# Mutating a minibinder against a phage protein

The target is a phage protein, or possibly one domain of it: MTAVTAAITKIIVDSTPYIATIVPTLIAYLTYREGKRKNRHDELEDMNDRLRTENDRLRRENERLRKENNHE

The starting design is an 86-residue minibinder: SDEEKFLKKILKKLLRKIKKQAKEVVKVVIRVGGSKKQIRKAKKYANKIADIVDEVDDDPNISLIDVAKDYLKAIKNLKKLVAVLN

Structure prediction before any mutation:
Amino acid sequence: MTAVTAAITKIIVDSTPYIATIVPTLIAYLTYREGKRKNRHDELEDMNDRLRTENDRLRRENERLRKENNHE
Amino acid sequence: SDEEKFLKKILKKLLRKIKKQAKEVVKVVIRVGGSKKQIRKAKKYANKIADIVDEVDDDPNISLIDVAKDYLKAIKNLKKLVAVLN
């Protein structure tokens, strides 16, 4: 093994954990964490939509009742 | 030599893996809500990596030393790309 091939072998051995373990683990962790965050956001948005729908229904009912009172 | 051919083959395989990882990191930057500046930086480093890997793959006569130099450049750009997530 020449000095050049020994140096290149060392570069490969020293960098392999970064490529094989560190970077993939970071990608997997951040992908997992963002999936959890998105699910929580979707739940809050759904609750907001339900509250808006009920609020709109109540406004329409209140307006209907006011009109009935005024005609009488 | 056979040793040189073997090491060159290993370096090319690792370069292709780095190119794939760079694409995945760009996707993560977008997914976590990175700013336009962060996304632009991530794409810039990933494109540099892709150019390095494609140049190596397109040159059948590339020397072992030149592949090793390009490998170190690709790792440097991958580290900069991952740093965009910080």

None of these binders has been made or tested, so every structure and binding outcome here is a prediction.

## p.Val25Leu + p.Val32Glu

My budget only covers mutants that improve binding, so does p.Val25Leu + p.Val32Glu qualify? It doesn't; predicted binding goes down.

In the parent, our best design so far, helix 1 rests Val25 against target Ile27, while Val32 grazes target Glu34. The mutant cannot be placed reliably on the target. Leucine may crowd Ile27, or the new glutamate may repel Glu34.

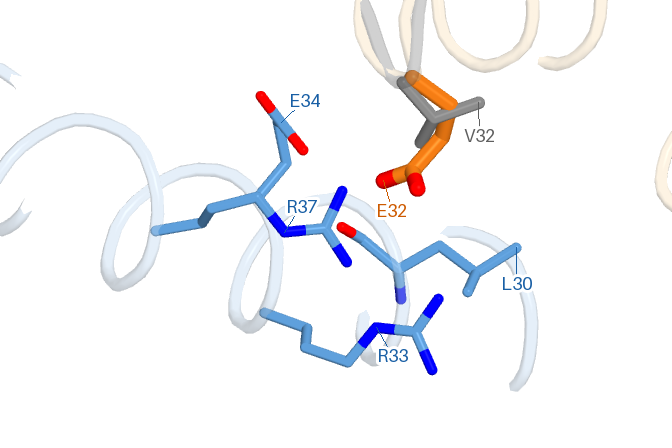
The p.Val32Glu site overlaid on the parent's pose, with the old side chain gray, the new one orange, and target Leu30, Arg33, Glu34 and Arg37 blue. The close-ups each come from a single predicted structure, whose polar contacts are dashed; the text goes by what most predictions agree on, which may be fewer bonds.

## p.Arg31Ser + p.Ile65Tyr

Would ordering p.Arg31Ser + p.Ile65Tyr give me a better binder? No, the prediction is a worse one.

Binder Arg31 in helix 1 lies against target Glu34, and Ile65 in helix 3 meets target Val4. The mutant's pose is uncertain, but serine gives up a positive charge beside an acid, and tyrosine may be too bulky beside Val4.

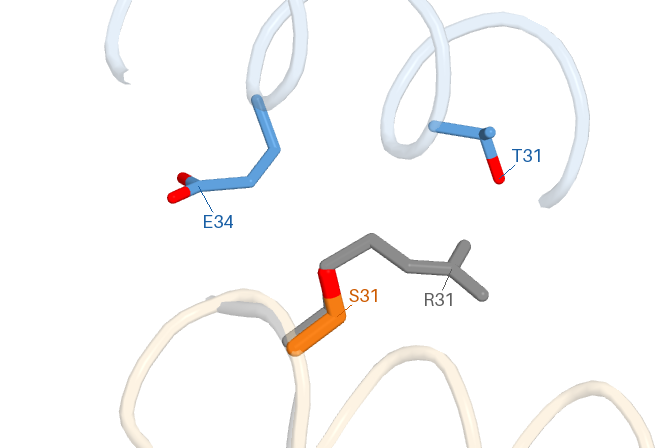
The p.Arg31Ser site overlaid on the parent's pose, with target Thr31 and Glu34.

## p.Ile65Phe + p.Val82Gly

Could you kindly tell me whether p.Ile65Phe + p.Val82Gly improves affinity? No, modelled affinity drops.

Another aromatic ring replaces the isoleucine touching target Val4. Farther along helix 3, glycine removes a side chain that skims target Tyr18, Val23 and Leu26, and it may also loosen the helix. No dependable pose emerges to show which matters.

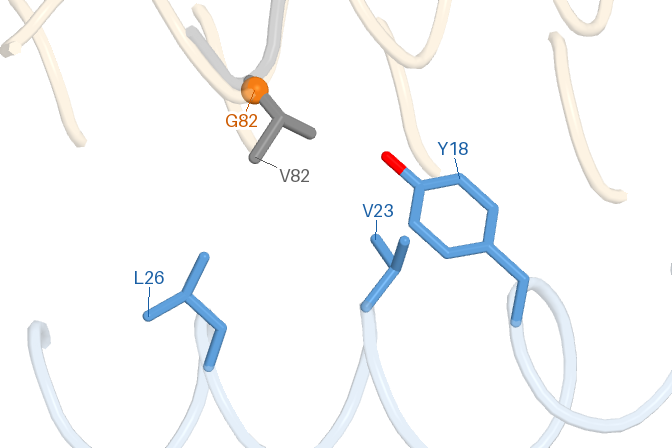
The p.Val82Gly site overlaid on the parent's pose, with target Tyr18, Val23 and Leu26.

## p.Leu7Thr + p.Ile75Asn

Does p.Leu7Thr + p.Ile75Asn earn a place in a budget reserved for improvements? It doesn't; computed binding falls.

The parent's Leu7 sits against target Thr5, and its Ile75 against target Ile19. Both replacements are more polar, so lost hydrophobic packing is a plausible cause, though the mutant's own contacts are unresolved.

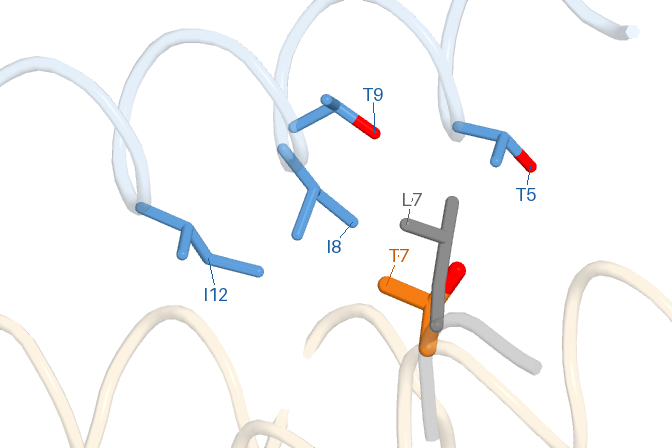
The p.Leu7Thr site with target Thr5, Ile8, Thr9 and Ile12.

## p.Glu4Asp + p.Leu72Phe

If I order p.Glu4Asp + p.Leu72Phe, do I get a better binder? No, it is expected to be worse.

Binder Glu4 only brushes target Thr5, and aspartate keeps its charge. Binder Leu72 leans on target Ile11, where a rigid ring might fit awkwardly. Without a trustworthy pose, neither mutation can be singled out.

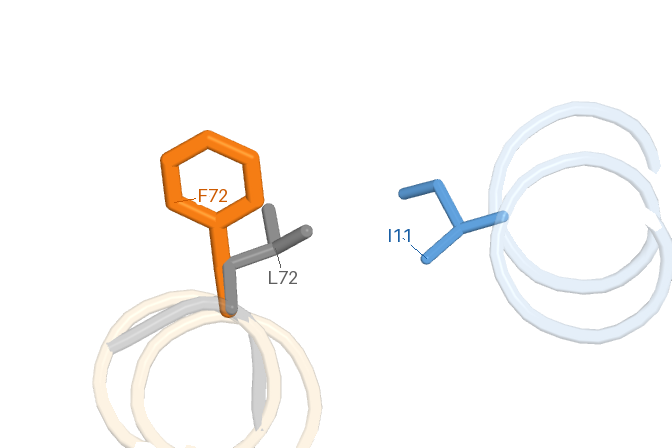
The p.Leu72Phe site overlaid on the parent's pose, with target Ile11.

## p.Ile18Tyr + p.Leu64Phe

May I ask whether p.Ile18Tyr + p.Leu64Phe raises affinity? No, predicted affinity drops sharply.

Binder Ile18 meets target Ile19, and binder Leu64 meets target Ile8. Both are pairings of aliphatic side chains, and larger rings could push the helices apart. That remains an inference, since the mutant has no clear placement.

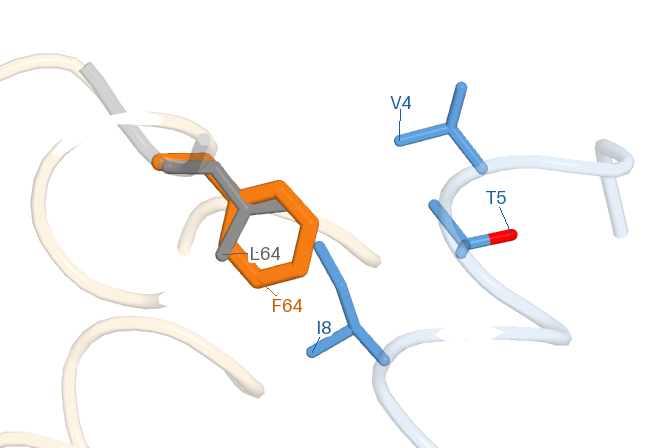
The p.Leu64Phe site overlaid on the parent's pose, with target Val4, Thr5 and Ile8.

## p.Lys17Gln + p.Val32Ile

I can only pay for tighter binding, so does p.Lys17Gln + p.Val32Ile qualify? It qualifies; predicted binding goes up, and this mutant becomes the parent.

In helix 1, Gln17 touches target Ile19 as lysine did, and Ile32 grazes target Glu34 as valine did. Elsewhere, binder Leu85 gains contact with target Leu26. Removing a charge beside hydrophobic Ile19 may help, but the contacts change too little to explain the gain or credit either mutation.

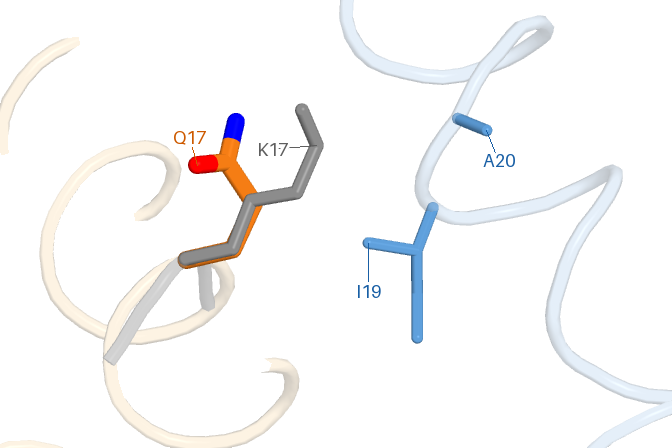
The p.Lys17Gln site with target Ile19 and Ala20.

## p.Leu72Lys + p.Val82Leu

Would ordering p.Leu72Lys + p.Val82Leu improve on the new parent? No, it models as a far worse binder.

Lysine brings a charge to the position facing target Ile11, while leucine adds bulk where valine skims target Tyr18, Val23 and Leu26. Either could disturb how helix 3 sits, but the mutant's pose is too uncertain to tell.

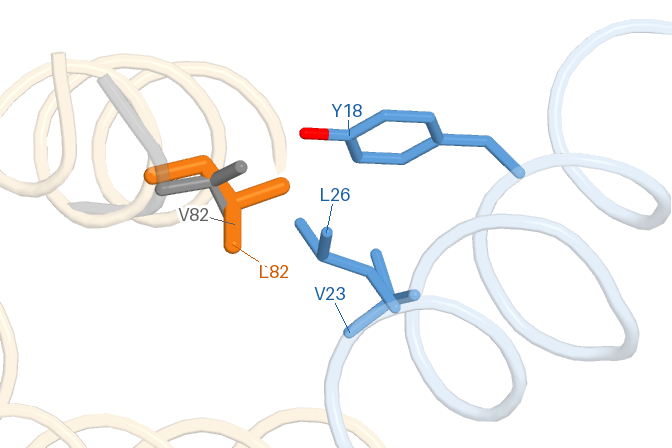
The p.Val82Leu site overlaid on the parent's pose, with target Tyr18, Val23 and Leu26.

## p.Glu4Asp + p.Gln21Leu

Would you be good enough to say whether p.Glu4Asp + p.Gln21Leu improves affinity? No, computed affinity drops.

Binder Gln21 hydrogen-bonds to the backbone of target Ile19 and rests on Val23 and Pro24. Leucine loses the bond but touches all three residues, and binder Val82 settles against target Val23. Binder Asp4 stays peripheral, brushing target Thr5 but no longer Met1. The added hydrophobic contact brings no net gain, so perhaps position 21 prefers a polar side chain, or Asp4 carries a cost.

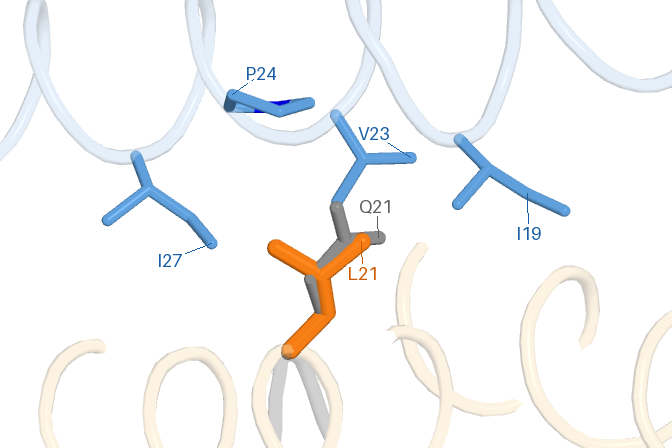
The p.Gln21Leu site with target Ile19, Val23, Pro24 and Ile27.

## p.Leu72Val + p.Leu78Ile

With money only for improvements, does p.Leu72Val + p.Leu78Ile make the cut? It doesn't; predicted binding falls steeply.

The parent's Leu72 and Leu78 contact target Ile11 and Tyr18, respectively, and the mutant finds no convincing pose. Both replacements stay hydrophobic but branch next to the backbone, which may alter the packing or weaken helix 3.

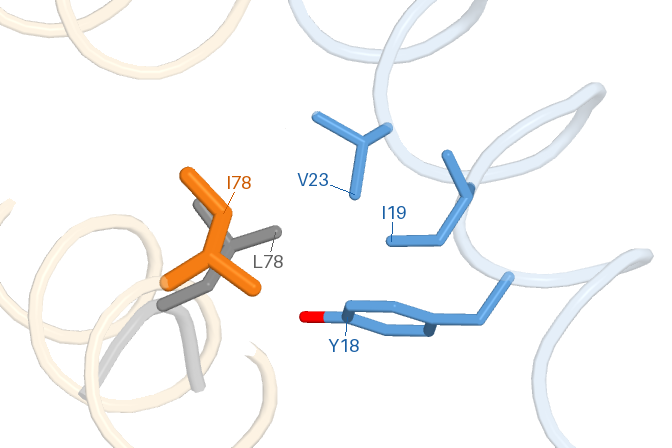
The p.Leu78Ile site with target Tyr18, Ile19 and Val23.

## p.Gln21Asn + p.Tyr71Phe

Would an order for p.Gln21Asn + p.Tyr71Phe bring me a better binder? No, a worse one is predicted.

The binder's shorter Asn21 keeps the backbone hydrogen bond to target Ile19 and the contact with Val23, but loses Pro24. Binder Phe71 still covers target Ile11, Ser15 and Ile19, yet lacks the hydroxyl that bonds tyrosine to Ser15. Either loss could outweigh the new contact between binder Val82 and target Val23.

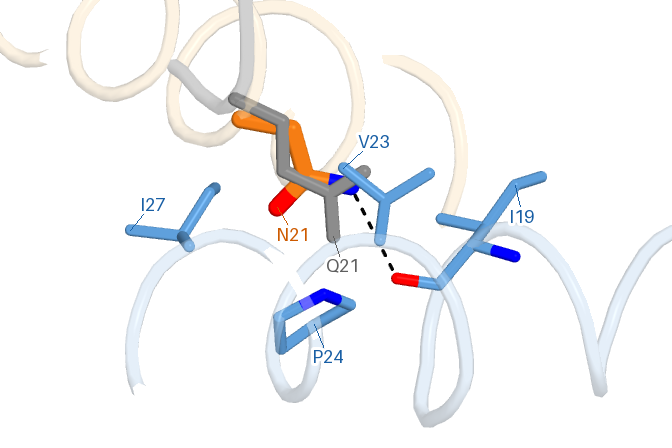
The p.Gln21Asn site with target Ile19, Val23, Pro24 and Ile27.

## p.Glu3Met + p.Leu64Gln

Could you please tell me whether p.Glu3Met + p.Leu64Gln increases affinity? No, modelled affinity declines.

Binder Met3 still touches target Thr5 but loses glutamate's hydrogen bond to it. Binder Gln64 stays against target Ile8, which binder Leu7 and Leu11 now reach too. The cost may come from the missing bond or from setting a polar amide against isoleucine.

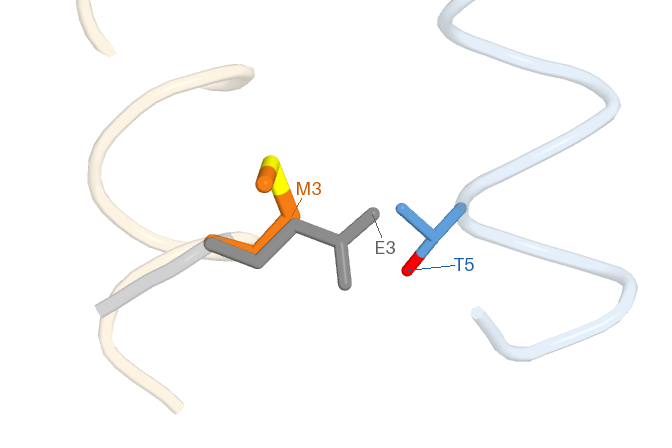
The p.Glu3Met site with target Thr5.

## p.Leu64Glu + p.Ala68Gly

Does p.Leu64Glu + p.Ala68Gly qualify if I only fund stronger binders? It doesn't; computed binding goes down a long way.

The parent's Leu64 and Ala68 both sit against target Ile8. No reliable pose is available for the mutant, but adding a charge and removing a methyl group probably spoils this hydrophobic patch. Glycine may also make helix 3 less stable.

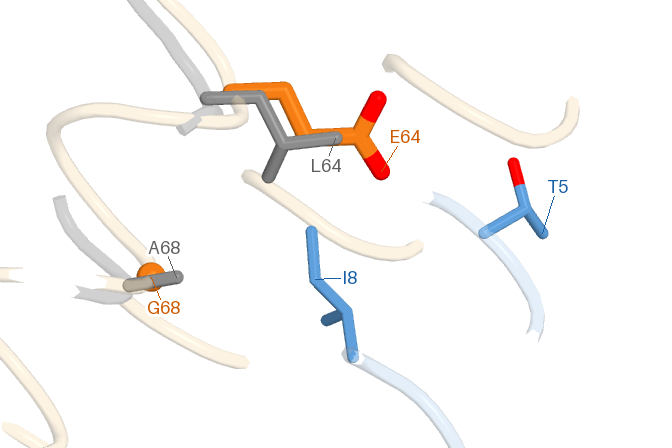
The p.Leu64Glu + p.Ala68Gly sites with target Thr5 and Ile8.

## p.Val28Phe + p.Leu72Tyr

Would I get a better binder by ordering p.Val28Phe + p.Leu72Tyr? No, it is expected to be much worse.

Binder Val28 meets target Leu30, and binder Leu72 meets target Ile11. Large rings at these widely separated sites may keep the binder from lying along the target, though the mutant cannot be positioned well enough to check.

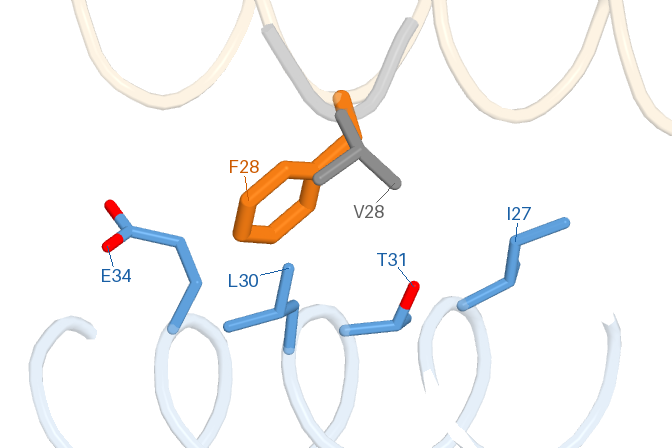
The p.Val28Phe site overlaid on the parent's pose, with target Ile27, Leu30, Thr31 and Glu34.

## p.Gln21Glu + p.Glu24Ala

I'd be obliged to know: does p.Gln21Glu + p.Glu24Ala improve affinity? Yes, predicted affinity improves, and both mutations join the parent.

Binder Glu21 loses the backbone hydrogen bond to target Ile19, but now lies against Ile19 and Ile27 as well as Val23 and Pro24. Binder Ala24 keeps glutamate's contact with Ile27. The bond therefore looks dispensable. Broader packing may help, although Leu21 also added contact in a mutant that lost ground. Alanine may contribute by favoring the helix and avoiding a like charge one turn from Glu21.

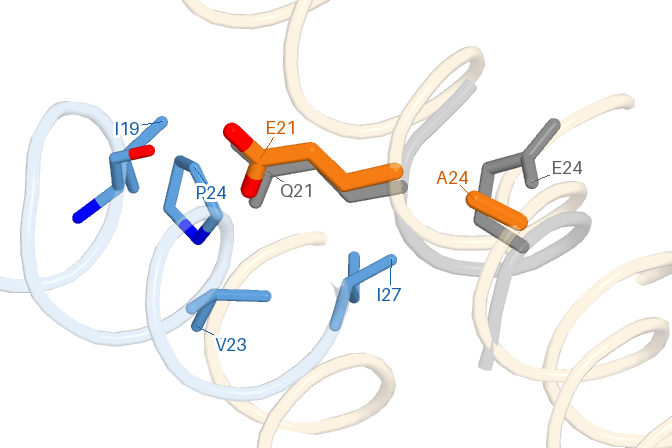
The p.Gln21Glu + p.Glu24Ala sites with target Ile19, Val23, Pro24 and Ile27.

## p.Glu55Lys + p.Leu72Gln

On a budget for improvements only, does p.Glu55Lys + p.Leu72Gln qualify? It doesn't; predicted binding is about flat, and the parent stays.

Binder position 55, in helix 2, has no persistent target contact with either side chain. Binder Gln72 touches target Ile11 as leucine does. Unless the two mutations offset each other, position 72 need not be strictly hydrophobic, and a neutral, flexible side chain near leucine's size may be enough.

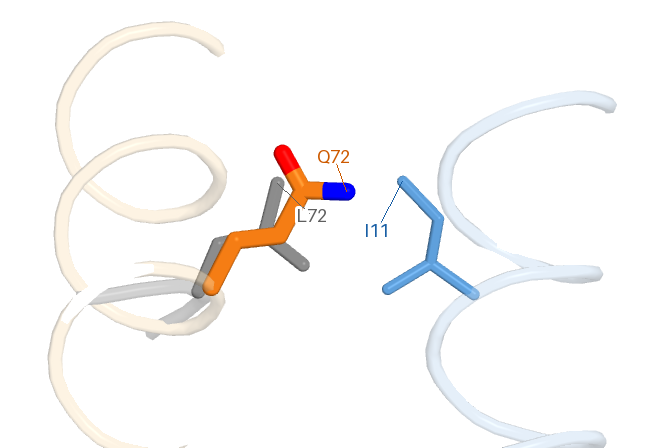
The p.Leu72Gln site with target Ile11.

## The result: p.Lys17Gln + p.Gln21Glu + p.Glu24Ala + p.Val32Ile

The best design carries these four mutations, all in helix 1: SDEEKFLKKILKKLLRQIKKEAKAVVKVVIRIGGSKKQIRKAKKYANKIADIVDEVDDDPNISLIDVAKDYLKAIKNLKKLVAVLN

It is predicted to bind far better than the starting design, with moderate confidence in the modelled interface.

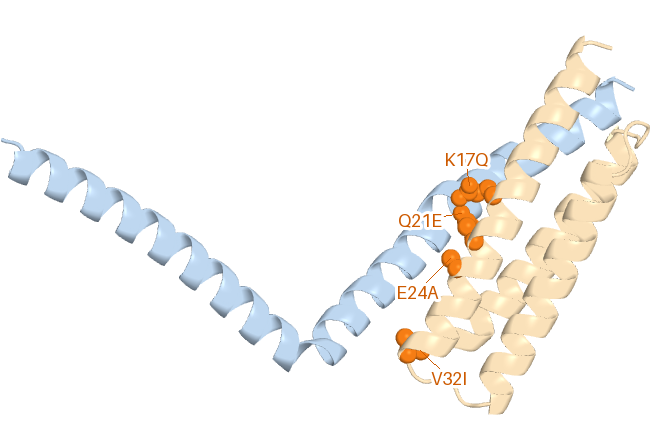
The whole final complex, with the target pale blue, the binder pale orange, and the side chains that differ from the start as orange spheres.

## What this target wants from a binder

The predictions favor a long, mostly aliphatic face built from helices 1 and 3. On helix 1, Leu7 meets target Thr5, Ile10 and Leu11 meet Ile12, Ile18 meets Ile19, Val25 meets Ile27, and Val28 meets Leu30. On helix 3, Ile65 covers target Val4, Leu64 and Ala68 cover Ile8, Leu72 covers Ile11, Ile75 covers Ile19, Leu78 and Lys79 cover Tyr18, and Leu85 covers Leu30.

Among polar binder residues, they favor keeping Tyr71, which hydrogen-bonds to target Ser15, along with Glu3 beside target Thr5 and Arg31 beside target Glu34. The gains come from pairing neutral Gln17 with hydrophobic Ile32, and long, polar Glu21 with small Ala24. Glutamine appears tolerable at position 72.

The predictions disfavor mutants that put new aromatic rings on the binding face (18, 28, 64, 65, 72), glycine in helix 3 (68, 82), or polar side chains at 7, 64 and 75. Even swaps among aliphatic residues can be costly. Because every mutation comes with a partner, these preferences are firmer as patterns than as verdicts on single residues.